The target was a CARD domain-containing protein from Cyanophyceae.

Target sequence: MKIERPDEQELTPEEQRELEKLRAIIEQAIADGIITKGERDRISSAMRSDGKVTRQELELVRTLITEKINAGELTTDYS

Starting antibody Fv, with heavy (HC) and light (LC) chains each numbered sequentially: VH: QVQLVQSGAEVKKPGASVKVSCKASGYTLISPVVHWVRQAPGQGLEWMGYIDLRNGVTKYNEKFKGKATMTSDTSASTAYMELSSLRSDDTAVYYCARAEQFEFAFAYWGQGTTVTVSS VL: DIVMTQSPSTLSASVGDRVTITCKASQSVYSLVAWYQQKPGKAPKLLISDDNRLQSGVPSRFSGSGSGTEFTLTISSLQPDDFATYFCQQFYELPYTFGQGTKLEIK

Predicted complex (target, then binder):
């Protein structure tokens, strides 16, 4: 057996479309290096669509937002 | 640090109502969604539902529809849960819980509010 | 509703033991399981999310693992502070559901 992630989720076409939509929302939100409360709220709403969350959505937000804030590459604009 | 502070213990008679509060203070990167979790004496944990403090949107576990009503005061960062028509089997500790922003596991818990229903 | 079934219900162990607690989901929840520790009279404390993400401040002797429907919490070398009740929880889909709990007692 190859070394792979045993918990990898195979996304349905709908889930893949939602993941790409979430990516677009995030990329627009972080483009200027600042993420506003309104933008964070929009991202949160996109993640909870249909009462489910996927691991791919969680990892995407962690990579593009959380890790960048921790590295000083992205600044939160709170409210 | 983030603190979730709940209202104090309540002793009620069957048929009464009780309203439990949960107030957050501190850091702003906490999920705006407040969850409620029940633990009957000597028992496990049951998810009751949530309220989103941003807009008041609720989602209930079907088991608790008609028993629990969740409301909020966004300006005070406070969530409320009212339990109606109390019965002895509503005796439990009621927790509020919240995740980090963009997370779903409950990183923050209130201290719990004990509700005792006895005649 | 997704049923989370923990085993064992009670576990007796000695300081220094390796302890394993199992949680089984009635359907795949992928990796979207959290583990909580609860001591008497206290609120639950998050230990692990996404089956293997250790929360800040949690000792490294705690670890999680799992596949679609089966998950484990492992304590590699049991310490006196670890005697508590442990819960798994799925957060994949609403309603969120918890396992019934595993009470870890000192032998």

All structures and binding outcomes here were predicted by computation, and none was measured.

The first variant combined HC F104G and LC S31T. HC F104 had rested against target M47, R48, V53 and L58, while LC S31 grazed target R55. The pair was computed to be strongly unfavorable, and the starting design remained the template. No reliable binding arrangement emerged, plausibly because glycine left a largely hydrophobic patch uncovered.

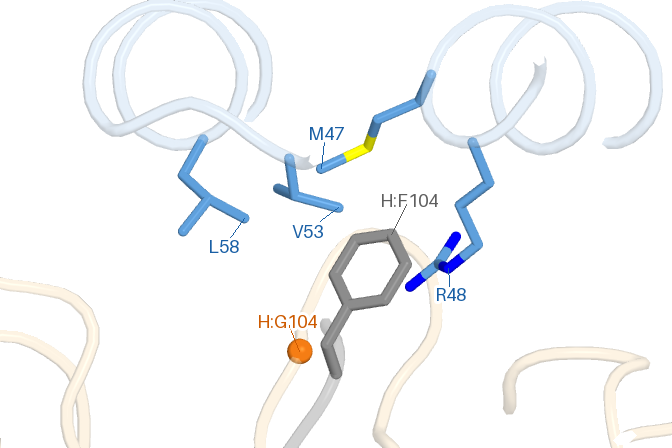
HC F104G near target M47, R48, V53 and L58, with the old side chain gray, the new orange and target residues blue. These views use one predicted model apiece and draw its polar contacts as dashes; the text goes by what most predictions agree on, which may be fewer bonds.

HC Q101E, replacing a hydrogen bond partner of target S44, was paired with the same LC S31T beside target R55. This variant was computed to be favorable and became the template. HC E101 formed a salt bridge with target R40, and LC T31 packed against target R55; either could have helped. LC Y30 also gained a hydrogen bond to target Q9. Threonine's presence here suggested that HC F104G had caused the earlier loss.

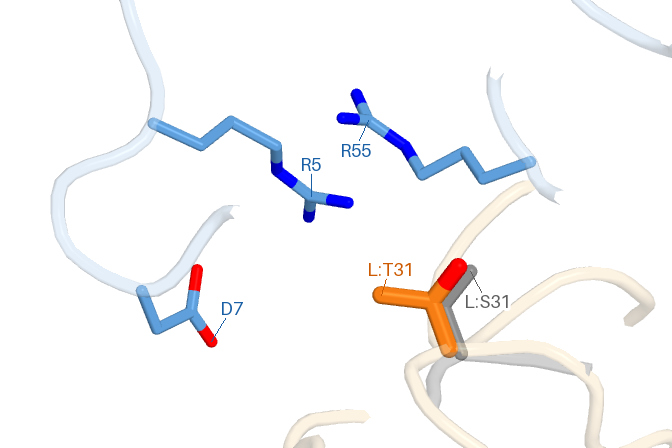
LC S31T with target R5, D7 and R55.

LC D50Q and LC F91Y changed a residue salt-bridged to target R62 and one that brushed target V53 and L58. The result was computed to be unfavorable. Both new side chains made only marginal contacts, and LC D51 lost a salt bridge to target R5. Removing a negative charge beside target R62 was a likely cost.

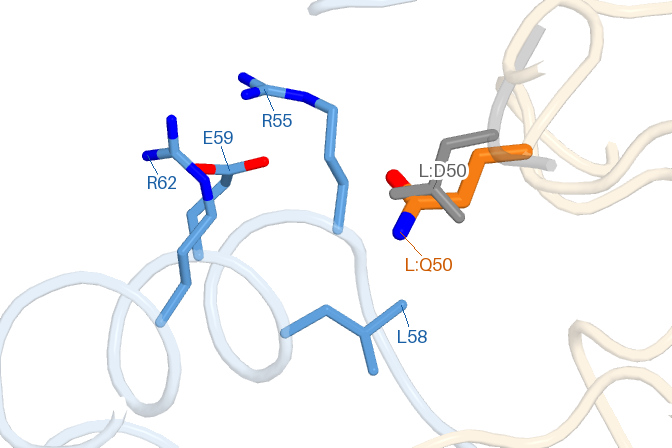
LC D50Q with target R55, L58, E59 and R62.

HC F104V replaced the ring lying on target M47, R48, V53 and L58, while LC R53Y replaced an arginine pressed against the similarly charged target R62. Together they were computed to be strongly unfavorable. LC Y53 still touched target R62, but HC V104 reached only target V53. Lost packing probably outweighed any relief of repulsion.

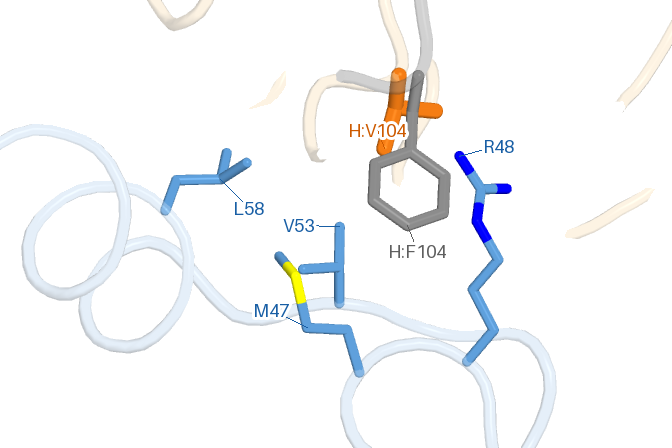
HC F104V with target M47, R48, V53 and L58.

HC F104I, at the same patch, came with LC L94T, whose leucine had contacted target G51 through packing and a backbone hydrogen bond. The variant was computed to be unfavorable. HC I104 reached target V53 and L58 but missed M47 and R48. LC T94 made no lasting contact, and LC Y92 lost its backbone bond to target V53, suggesting a looser hold on that target loop.

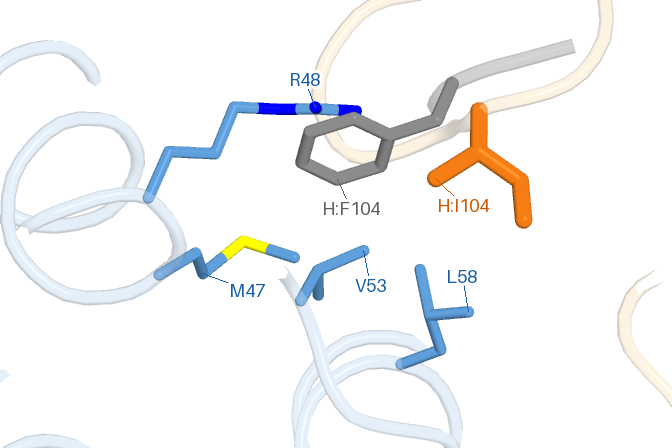
HC F104I with target M47, R48, V53 and L58.

LC R53W and LC L94H altered the residues facing target R62 and G51, respectively. This combination was computed to be unfavorable. Both rings packed against the same partners, but the backbone bond to target G51 disappeared, as did the hydrogen bond from LC Y30 to target Q9. Packing alone apparently could not replace them.

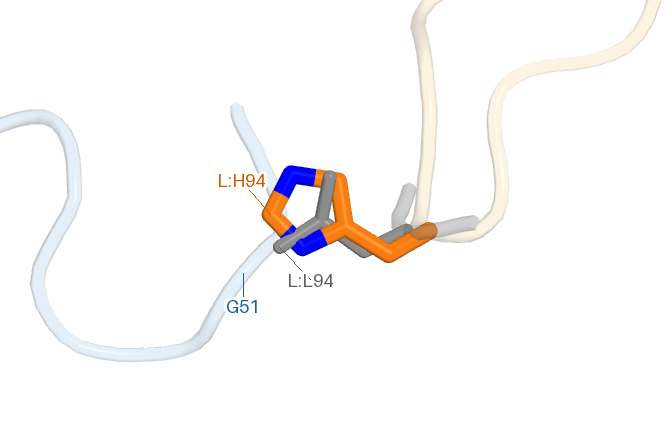
LC L94H with target G51.

LC L32V shortened a side chain touching target V53 and T54. Alongside it, LC Y92F removed the hydroxyl from a residue that lay against target K52 and shared a backbone bond with V53. The mutations were computed to be strongly unfavorable. The complex could not be modelled with confidence, so no contacts were available to explain the loss.

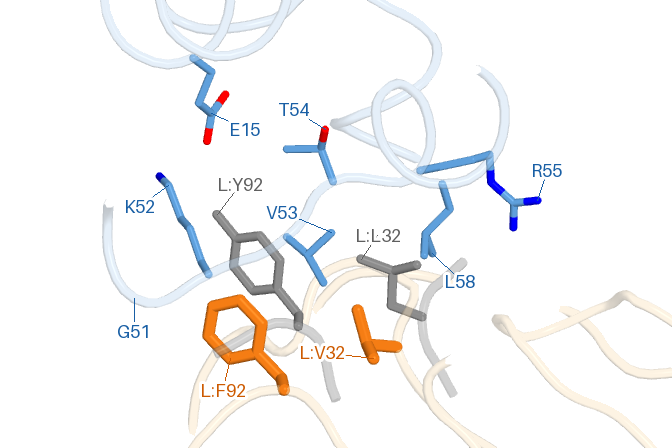
LC Y92F and LC L32V with target E15, K52, V53, T54 and R55.

HC V33S and HC R54S introduced two serines. The valine had packed against target R48, and the arginine had held target D41 by a salt bridge and a hydrogen bond to its backbone. Computed to be favorable, both mutations entered the template. HC S33 hydrogen-bonded to target R48, and HC S54 still touched target D41. New packing of HC P32 on target S44 and HC Y50 on target R48 suggested that a closer fit repaid the lost salt bridge.

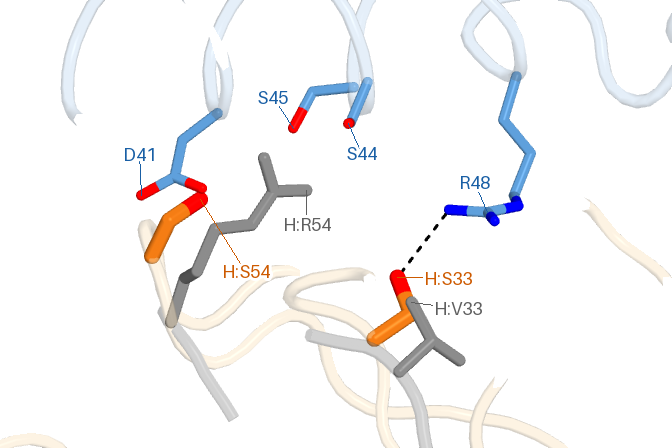
HC R54S and HC V33S with target D41, S44, S45 and R48.

HC F102L and LC F91D replaced two phenylalanines, the former contacting target R40, I43, S44, M47, V61 and I65, the latter skimming target V53 and L58. The effect was computed to be strongly unfavorable. HC L102 no longer reached target R40 or M47, and LC D91 found no stable partner. Reduced packing, a charge near hydrophobic surface, or both could have been responsible.

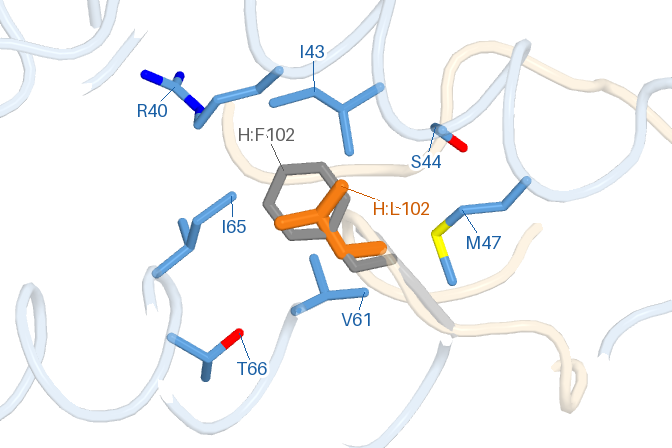
HC F102L with target R40, I43, S44, M47, V61 and I65.

HC E103D shortened an acid paired with target R62, and HC F104M replaced the ring on target M47, R48, V53 and L58. The variant was computed to be about neutral, so the template stood. HC D103 kept the salt bridge, and HC M104 kept all those partners but L58. Unlike valine and isoleucine, methionine reached target M47 and R48, which may explain why it was tolerated.

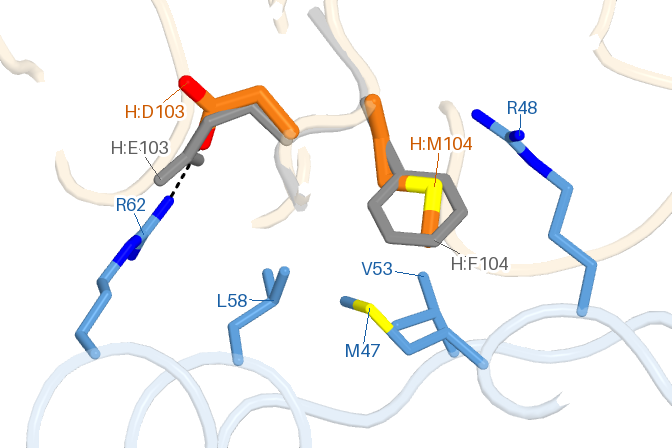
HC F104M and HC E103D with target M47, R48, V53, L58 and R62.

LC Y30R and LC E93D changed a tyrosine resting on target Q9 and a glutamate salt-bridged to target K52. They were computed to be unfavorable. LC R30 retained its contact and added a salt bridge to target E15, whereas LC D93 touched target K52 without pairing charges. The new bridge seemingly did not make up for losing the ring or the old bridge.

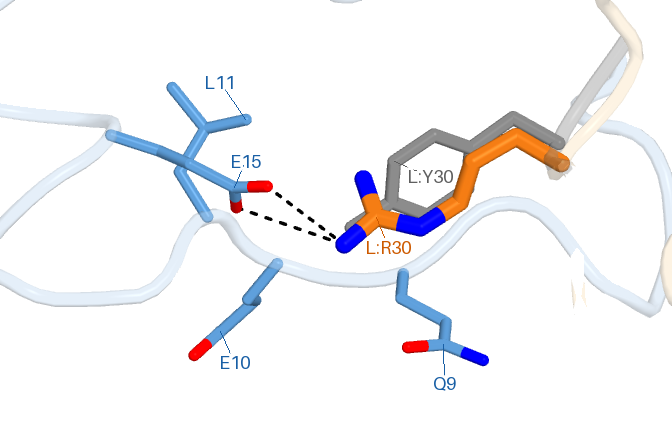
LC Y30R with target Q9, E10, L11 and E15.

HC S31W and HC D52W put tryptophans where serine had lightly touched target R48 and aspartate had hydrogen-bonded to target S45. Computed binding was essentially unchanged, and neither was kept. HC W31 had no persistent contact, while HC W52 lay against target S44 and R48. That gain was perhaps cancelled by packing lost at HC P32, Y50 and S54.

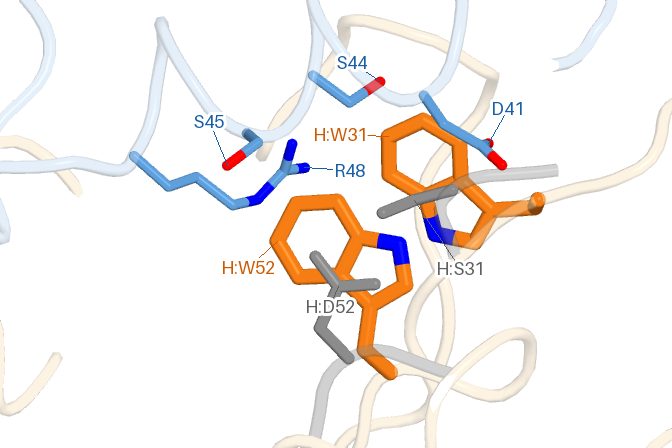
HC D52W and HC S31W with target D41, S44, S45 and R48.

HC S33L and LC E93N replaced the serine bonded to target R48 and the acid paired with target K52. This pair was computed to be roughly neutral and was not carried forward. Each new residue packed against the same partner, and HC D52 gained a salt bridge to target R48. The lost bridge to target K52 thus appeared either dispensable or compensated.

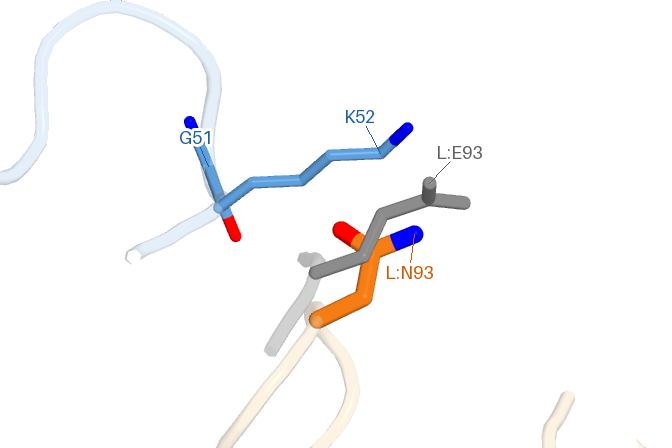
LC E93N with target G51 and K52.

HC P32D and HC D52N changed the proline against target S44 and the aspartate bonded to target S45. The outcome was computed to be unfavorable. HC D32 formed a salt bridge with target K37 but sat near target D41, and HC N52 made no consistent contact. Repulsion between the acids and the lost hydrogen bond were both plausible costs.

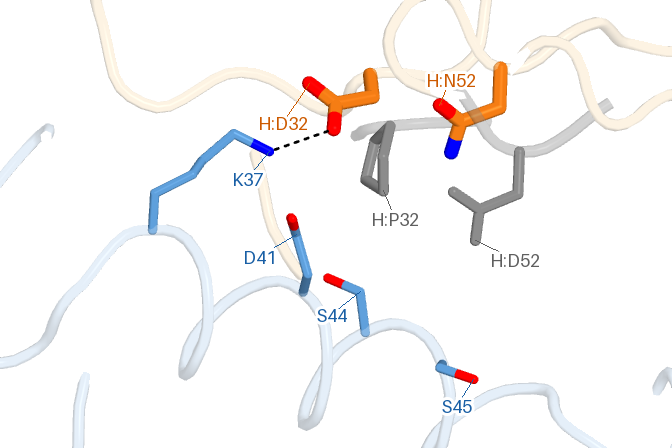
HC P32D and HC D52N with target K37, D41, S44 and S45.

HC S33V restored valine where serine had hydrogen-bonded to target R48, and HC A105Q changed a residue with no regular target contact. The variant was computed to be favorable and became the template. HC V33 packed against target R48, the HC E103 backbone gained a hydrogen bond to that arginine, and LC R53 again touched target R62. HC Q105 had no stable target partner, so any contribution from it was probably indirect.

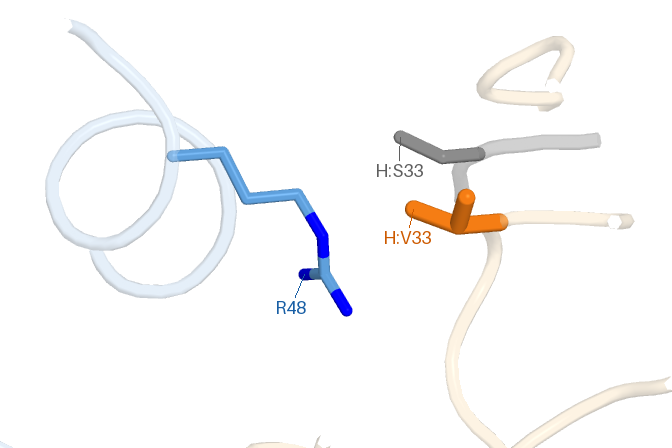
HC S33V with target R48.

This was the best design overall, carrying HC R54S, HC Q101E, HC A105Q and LC S31T. It was computed to be far more favorable than the start, with a confidently predicted interface.

Final sequence: VH: QVQLVQSGAEVKKPGASVKVSCKASGYTLISPVVHWVRQAPGQGLEWMGYIDLSNGVTKYNEKFKGKATMTSDTSASTAYMELSSLRSDDTAVYYCARAEEFEFQFAYWGQGTTVTVSS VL: DIVMTQSPSTLSASVGDRVTITCKASQSVYTLVAWYQQKPGKAPKLLISDDNRLQSGVPSRFSGSGSGTEFTLTISSLQPDDFATYFCQQFYELPYTFGQGTKLEIK

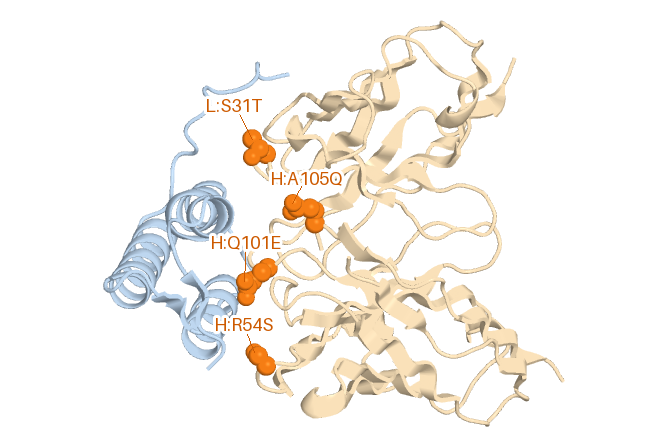
The final complex, with the target pale blue, the binder pale orange and side chains differing from the start as orange spheres.

Overall, the predictions favored an interface centered on two large hydrophobic side chains: phenylalanine at HC 102 against target I43, M47, V61 and I65, and phenylalanine or methionine at HC 104, long enough to reach target M47 and R48. Around them, acids suited the target's arginines, with HC E101 facing R40, and HC E103 (or aspartate) and LC D50 facing R62. The best design also had serine at HC 54, valine at HC 33, glutamine at HC 105 and threonine at LC 31, though paired mutations left their individual contributions uncertain.

On the light chain, the predictions favored keeping Y30 against target Q9, and keeping L32, Y92 and L94 along the target loop from G51 to T54 with both backbone hydrogen bonds intact. They disfavored variants that put glycine or a branched aliphatic residue in place of the central rings, neutralized LC D50, loosened that loop, or traded established contacts for a peripheral salt bridge.